# Mutating a minibinder against a DUF4332 domain-containing protein

The target was a DUF4332 domain-containing protein from unclassified Chloroflexota; the sequence used may represent just one domain of it.

Target sequence: MEIVLELVKLSDLARLPGVMGIRARLYYAAGIDSVEKMAGSEPQALLRLTADFVGWTGFEGIPPLPKEVSSTIANARKLPKVVEW

The site comprised the target's N-terminal helix, the loop and helix following it, and the C-terminal tail. The binder was a helical miniprotein of 74 residues.

Starting binder: MSKEEMIKLLVKIFDVLFKLKAAPESEKKRLRKELASLAKEALKAGRENPEKFKDLDKEKILKKADKKEREYNQ

Predicted starting complex, target first:
């Protein structure tokens, strides 16, 4: 069940513009595992969380930039609900 | 549901996802419904047999998804 749920959640996160591959996996691993959690995120807190996560773990790529974070949160607030778990 | 059937279903979920992201607005509603249906099927099967799919090769499935993403983004 855990792997199935993770992959379904990653697919749902990846509906967000600019969020797929490395970005979806980054957000998920950092604890933002749903569009609803993304929509409820505070931009500076999310920016810090992802930067700390990348720095601590050596996760592939660079942390999201401030405009990317604020845009992603705004898009999450507008995205229609598709998957329920 | 077999492990192989679940793997195909999960890969199909990502395929429909990328098709949805690339689709014209006139098709997005239909593709959202298809995505929701596939996800519901996968989650139902996983809940019915919680131990059966615990050893799925997540990275192999994600590699297939990444390949599909590149195809739709070109």
């Amino acid at each position: 069940m855990e792997i199935v749920l993770e992959l379904v959640k990653l697919s749902d996160l990846a509906r967000l513009p600019g969020v797929m591959g490395i970005r979806a996996r980054l957000y998920y691993a950092a604890g933002i595992d749903s569009v609803e959690k993304m929509a409820g995120s505070e931009p500076q807190a999310l920016l810090r969380l992802t930067a700390d996560f990348v720095g601590w773990t050596g996760f592939e790529g660079i942390p999201p930039l401030p405009k990317e974070v604020s845009s992603t949160i705004a898009n999450a607030r507008k995205l229609p609900k598709v998957v329920e778990w | 549901m077999s492990k192989e059937e679940m793997i195909k279903l999960l890969v199909k979920i990502f395929d429909v996802l990328f098709k949805l992201k690339a689709a014209p607005e006139s098709e997005k509603k239909r593709l959202r419904k298809e995505l929701a249906s596939l996800a519901k099927e996968a989650l139902k099967a996983g809940r019915e047999n919680p131990e059966k799919f615990k050893d799925l090769d997540k990275e192999k499935i994600l590699k297939k998804a990444d390949k599909k993403e590149r195809e739709y983004n070109q």

All structures and binding outcomes here were computed, and none was measured in an assay. Each mutant was made from and compared with the template, meaning the best design up to that point. Mutations are always in the binder.

## Mutant 1: position 69

With methionine in place of Glu69, in helix 4, predicted affinity was essentially unchanged. Both side chains lay against target Met20, suggesting that this contact did not need a charge. The salt bridge to target Arg25 passed from binder Asp66 to Glu59. The starting design remained the template.

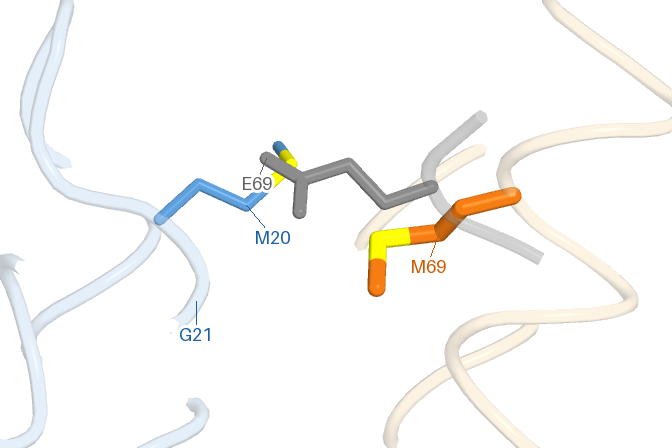
Methionine in place of Glu69 near target Met20 and Gly21, with the old side chain gray, the new one orange and target residues blue. Here and below, any dashes link polar atoms that lie close in one sampled model; only those that persist from model to model count as bonds in the text.

## Mutant 2: position 32

Glutamate in place of Arg32, in helix 2, was predicted to be harmless. Arginine had rested on Pro80 and Val82 of the target's tail, whereas glutamate reached only Val82. Neither the Pro80 contact nor the positive charge seemed to matter much. With no gain, the mutation was set aside.

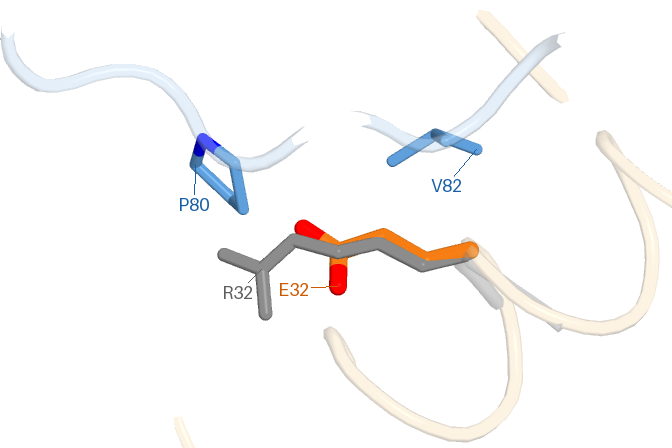
Glutamate in place of Arg32, with target Pro80 and Val82.

## Mutant 3: positions 21 and 56

Proline in place of Lys21, together with arginine in place of Leu56, was predicted to diminish binding. From helix 1, the lysine had hydrogen-bonded to the backbone of target Ala14 and Leu16, while the leucine, in a loop, had touched target Ile3. Neither replacement held a steady contact. Proline cannot donate hydrogen bonds and arginine is a poor match for a nonpolar partner, so either could have been responsible. Both were discarded.

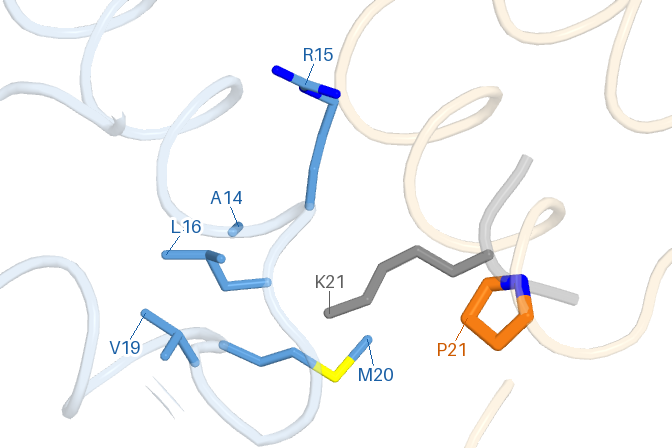
Proline in place of Lys21, with target Ala14, Arg15, Leu16, Val19 and Met20.

## Mutant 4: positions 50 and 53

Helix 3 received leucine in place of Pro50 and methionine in place of Phe53, and predicted affinity held steady. A backbone hydrogen bond from position 50 to target Met1 gave way to packing against the same residue. Met53 only grazed target Val4, on which the phenylalanine had rested. Gains and losses may have balanced, and the template stayed as it was.

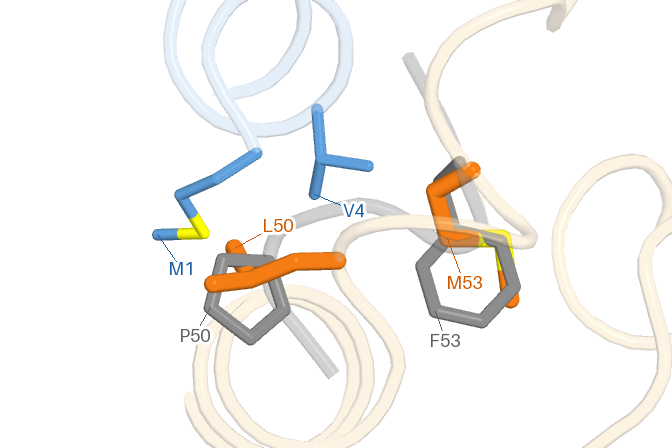
Leucine in place of Pro50 and methionine in place of Phe53, with target Met1 and Val4.

## Mutant 5: positions 32 and 58

Combining glutamate in place of Arg32 with leucine in place of Lys58 left predicted affinity about the same. Glu32 again touched only target Val82. In helix 4, Leu58 preserved the lysine's packing on target Glu6 and Leu7 but could not form its salt bridge to Glu6. That bridge therefore looked dispensable, at least when the packing survived. Neither mutation was kept.

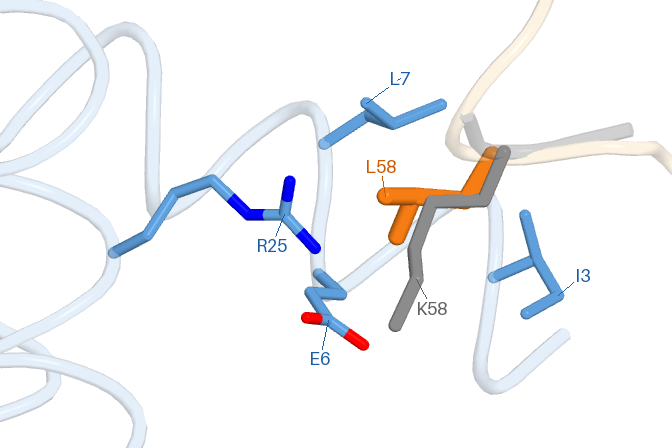
Leucine in place of Lys58, with target Ile3, Glu6, Leu7 and Arg25.

## Mutant 6: position 47

Glycine in place of Arg47, in helix 2, made little difference to predicted affinity. Removing the side chain nearly abolished its contact with target Met1, although binder Leu43 picked up Met1 while losing target Trp85. The arginine apparently contributed little at this edge of the site. The template was unchanged.

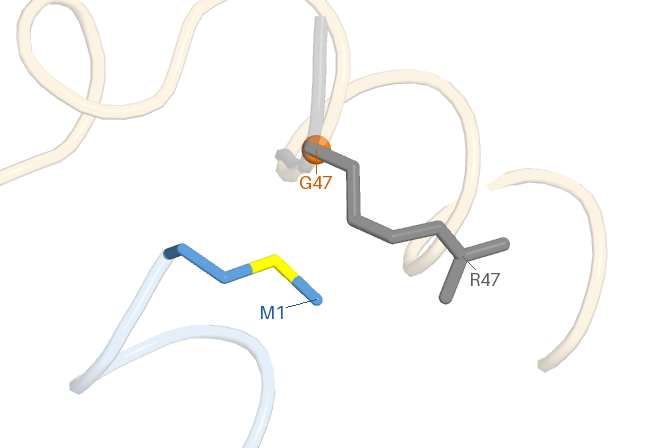
Glycine in place of Arg47, with target Met1.

## Mutant 7: position 35

Phenylalanine in place of Leu35, in helix 2, was predicted to be neutral. Leucine had sat against target Arg15 and Val82, and the larger ring also reached Ser11, Asp12 and Val83. The wider contact may have brought no benefit because it put a purely nonpolar group beside polar residues. This mutation was not adopted.

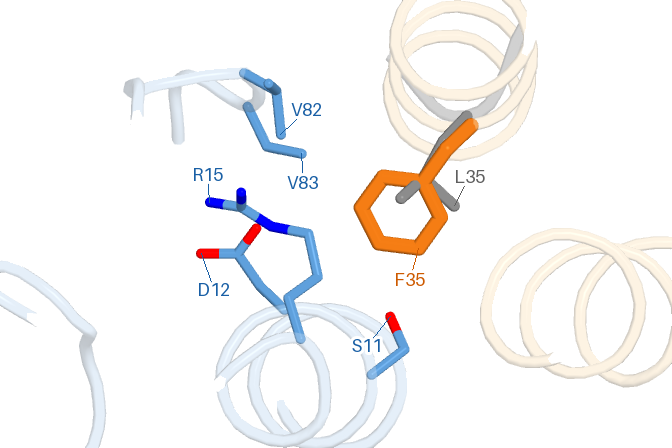
Phenylalanine in place of Leu35, with target Ser11, Asp12, Arg15, Val82 and Val83.

## Mutant 8: positions 20 and 69

With phenylalanine in place of Leu20 and aspartate in place of Glu69, predicted affinity fell. Phe20, in helix 1, leaned on target Arg15, which leucine had hardly touched, while the shorter Asp69 lost target Met20. Binder Lys21 also lost its packing on Arg15, and binder Arg32 lay near that like charge. The ring may have disturbed this region, but the mutations were not tested separately, and both were dropped.

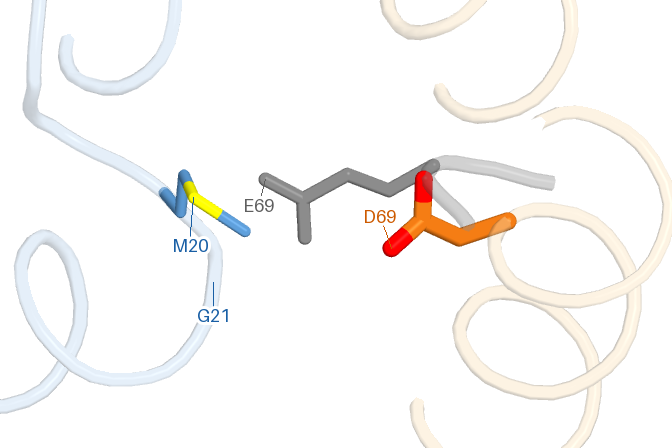
Aspartate in place of Glu69, with target Met20 and Gly21.

## Mutant 9: positions 6 and 58

The mutant with phenylalanine in place of Met6 and aspartate in place of Lys58 was predicted to bind far more weakly. In the template, Met6 of helix 1 had contacted target Val4, and Lys58 had paired with target Glu6. The mutant could not be placed reliably on the target, so its contacts were unknown. Repulsion between aspartate and Glu6, or crowding by the ring near Val4, were possible causes. The pair was rejected.

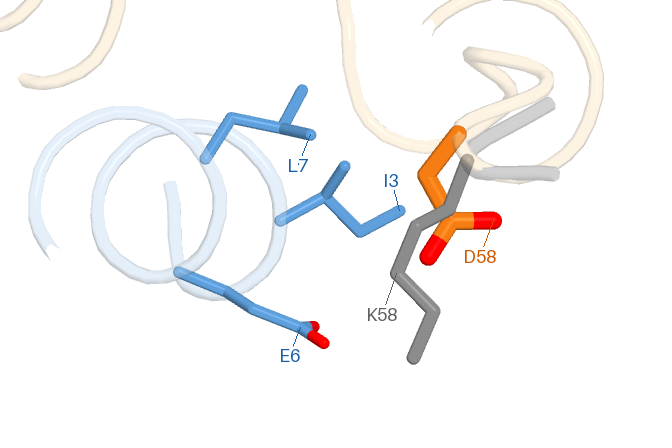
Aspartate in place of Lys58, with target Ile3, Glu6 and Leu7.

## Mutant 10: positions 66 and 69

Arginine in place of Asp66 and lysine in place of Glu69 were together predicted to be harmless. Arg66 lost the salt bridge to target Arg25 and found no lasting partner, and Lys69 merely brushed target Met20. Tolerance of both charge reversals suggested that this end of helix 4 carried little of the interface. The starting design stayed the template.

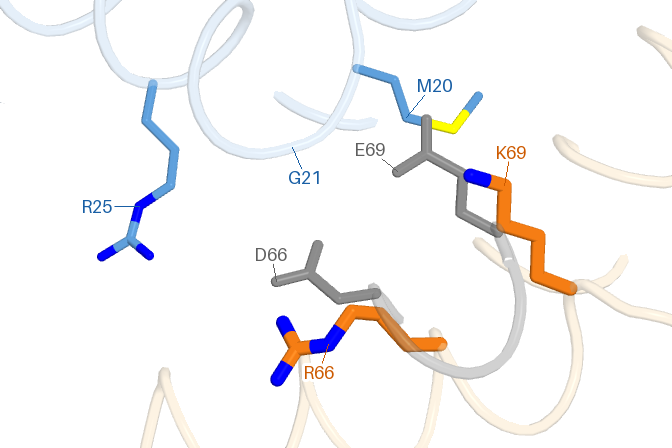
Arginine in place of Asp66 and lysine in place of Glu69, with target Met20, Gly21 and Arg25.

## Mutant 11: position 35

With tyrosine in place of Leu35, predicted affinity rose sharply. Tyrosine kept the leucine's contacts with target Arg15 and Val82, extended to Ser11 and Val83, and hydrogen-bonded to Ser11 and the backbone of Asp12. Phenylalanine had covered much the same surface without benefit, so the hydroxyl was the likely difference, giving the polar groups beside the ring a partner. This mutant became the template.

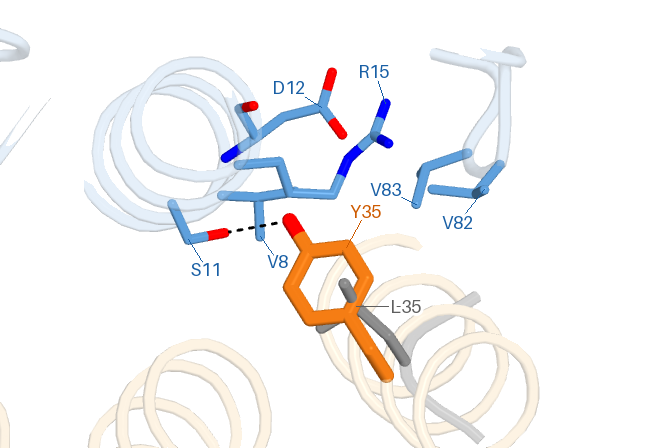
Tyrosine in place of Leu35, with target Val8, Ser11, Asp12, Arg15, Val82 and Val83.

## Mutant 12: position 43

Methionine in place of Leu43, in helix 2, scarcely moved predicted affinity. It retained the contacts with target Leu5 and Val8 and stretched to Met1 and Trp85. Either hydrophobic side chain seemed adequate for this nonpolar patch, and the template kept its leucine.

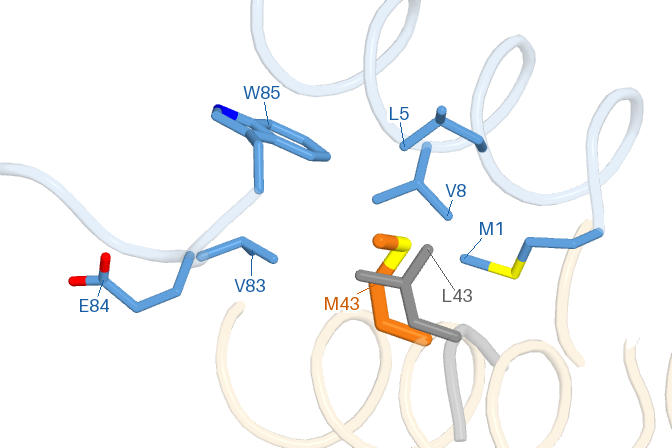
Methionine in place of Leu43, with target Met1, Leu5, Val8, Val83, Glu84 and Trp85.

## Mutant 13: position 56

Alanine in place of Leu56 was predicted to be harmful. The small side chain lost target Ile3. Binder Phe53 and Lys58 took up contact with Ile3, but binder Met6 lost target Val4 and binder Phe14 lost target Leu10. Mutant 3 had shown a similar rearrangement, suggesting that the leucine helped seat the binder on the N-terminal helix. Leu56 was retained.

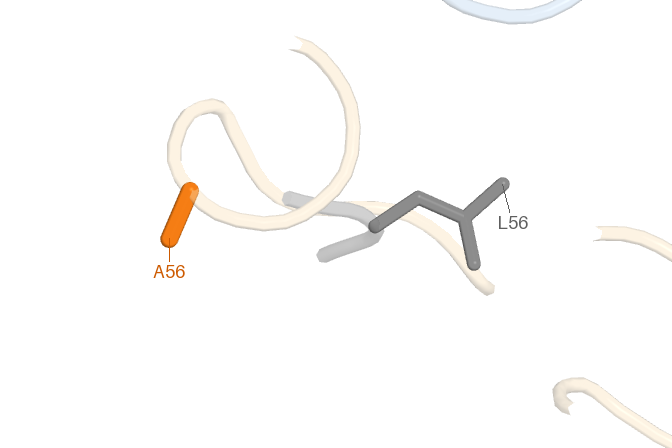
Alanine in place of Leu56, with the old binder laid onto the new pose and no target residue near enough to draw.

## Mutant 14: positions 32 and 46

Leucine in place of Arg32, with asparagine in place of Gly46, was predicted to boost binding. Leu32 kept the contact with target Val82, a natural partner for a nonpolar residue. Further along helix 2, glycine had barely reached target Met1, whereas Asn46 hydrogen-bonded to target Glu2 and packed against Val4. Elsewhere, binder Phe18 and Lys21 gained target Met20, while binder Arg47 and Pro50 let go of Met1. Neither mutation was tested alone, so the credit could not be divided. Both entered the template.

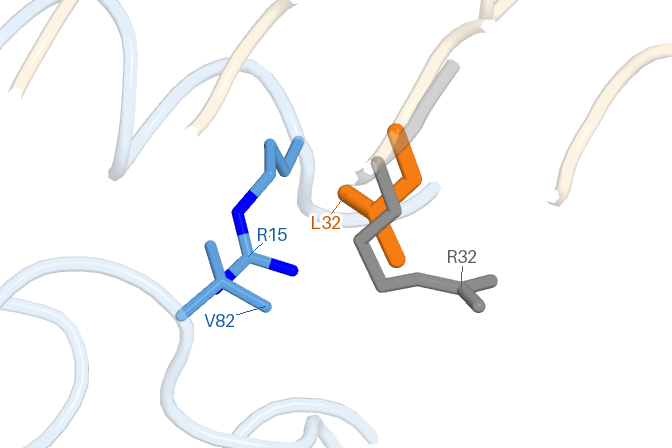
Leucine in place of Arg32, with target Arg15 and Val82.

## Mutant 15: position 35

Predicted affinity was much lower with lysine in place of Tyr35. Lysine still hydrogen-bonded to target Ser11 and formed a salt bridge with Asp12, but it lost the bond to the Asp12 backbone and the packing on Arg15 and Val82. Polar contacts apparently could not make up for the missing ring, so tyrosine stayed.

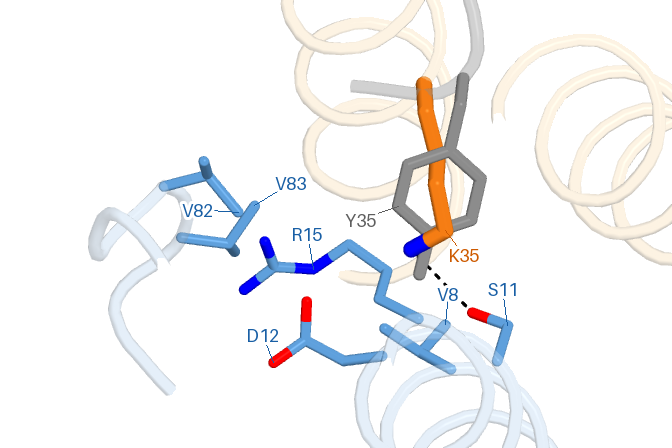
Lysine in place of Tyr35, with target Val8, Ser11, Asp12, Arg15, Val82 and Val83.

## Mutant 16: position 17

Tryptophan in place of Leu17, in helix 1, was predicted to diminish binding greatly. Leucine had nestled against target Ser11, Ala14 and Arg15. Tryptophan gained a hydrogen bond to the Ala14 backbone but lost Ser11, while binder Lys21 lost its hold on Ala14 and binder Phe14 lost target Leu10. The indole was probably too bulky, displacing its neighbours, and it was not kept.

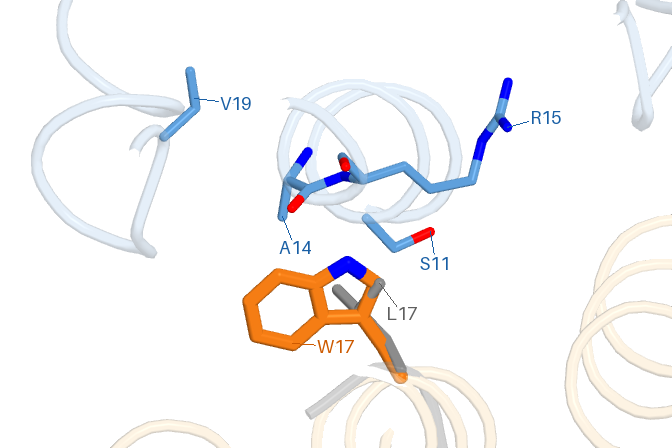
Tryptophan in place of Leu17, with target Ser11, Ala14, Arg15 and Val19.

## Mutant 17: positions 14 and 58

With leucine in place of Phe14 and phenylalanine in place of Lys58, predicted affinity fell steeply. From helix 1, Phe14 had spanned target Leu7, Leu10 and Ser11, but leucine reached only Leu7. Phe58 added contact with target Leu10 and gave up the salt bridge to Glu6. Because mutant 5 had tolerated losing that bridge, the smaller residue at 14 was a plausible cause, though the new ring at 58 could also have interfered. Neither was carried forward.

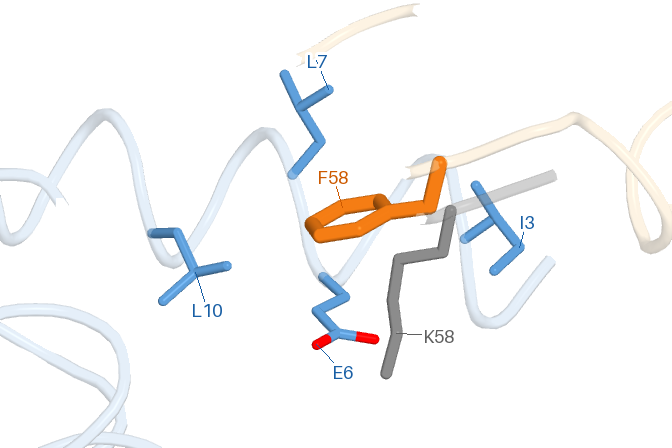
Phenylalanine in place of Lys58, with target Ile3, Glu6, Leu7 and Leu10.

## Mutant 18: position 35

Leucine in place of Tyr35, a return to the starting residue, was predicted to bind far more weakly. The hydrogen bonds to target Ser11 and Asp12 vanished, and only the packing on Arg15 remained. Tyrosine thus still appeared important alongside Leu32 and Asn46, and the template kept it.

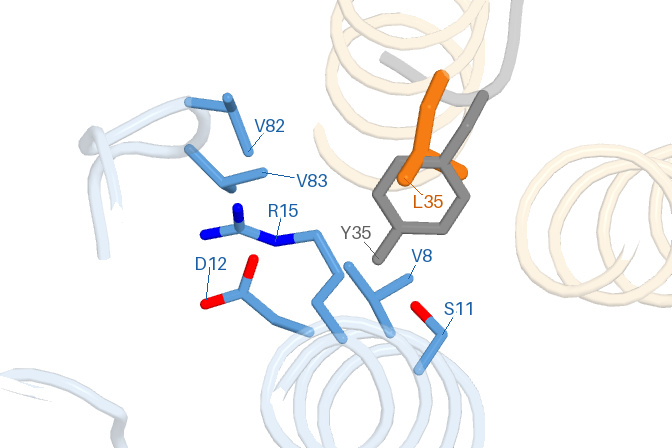
Leucine in place of Tyr35, with target Val8, Ser11, Asp12, Arg15, Val82 and Val83.

## The final design and what the target wants

The best design was mutant 14, carrying leucine in place of Arg32, tyrosine in place of Leu35 and asparagine in place of Gly46. Its predicted affinity was far higher than that of the starting design, and its interface was modelled with confidence.

Final binder: MSKEEMIKLLVKIFDVLFKLKAAPESEKKRLLKEYASLAKEALKANRENPEKFKDLDKEKILKKADKKEREYNQ

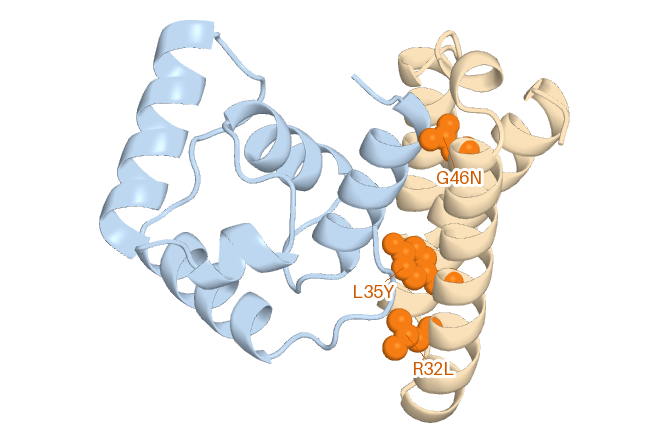
The final complex, with the target pale blue, the binder pale orange and the side chains that differ from the start as orange spheres.

Above all, the predictions favored tyrosine at binder position 35, packing on target Arg15 and Val82 while hydrogen-bonding to Ser11 and the Asp12 backbone. Leucine, phenylalanine and lysine each supplied only part of that chemistry.

Along the target's N-terminal helix, they favored fitted hydrophobic residues: leucine at binder position 17, leucine at 56 against target Ile3, and leucine or methionine at 43 against target Leu5 and Val8. Leu32 and Asn46 were favored as a pair, offering a nonpolar partner for target Val82 and a hydrogen bond to Glu2. Binder Phe14, spanning the helix, and Lys21, bonding to the target backbone, also looked worth keeping, though they were changed only in double mutants.

Binder positions 47, 50, 53 and 66 tolerated the changes tried, and extra contacts alone did not ensure higher predicted affinity. The predictions argued against great bulk at 17, a very small residue at 56 and, less certainly, proline at 21 or an acid at 58 facing target Glu6.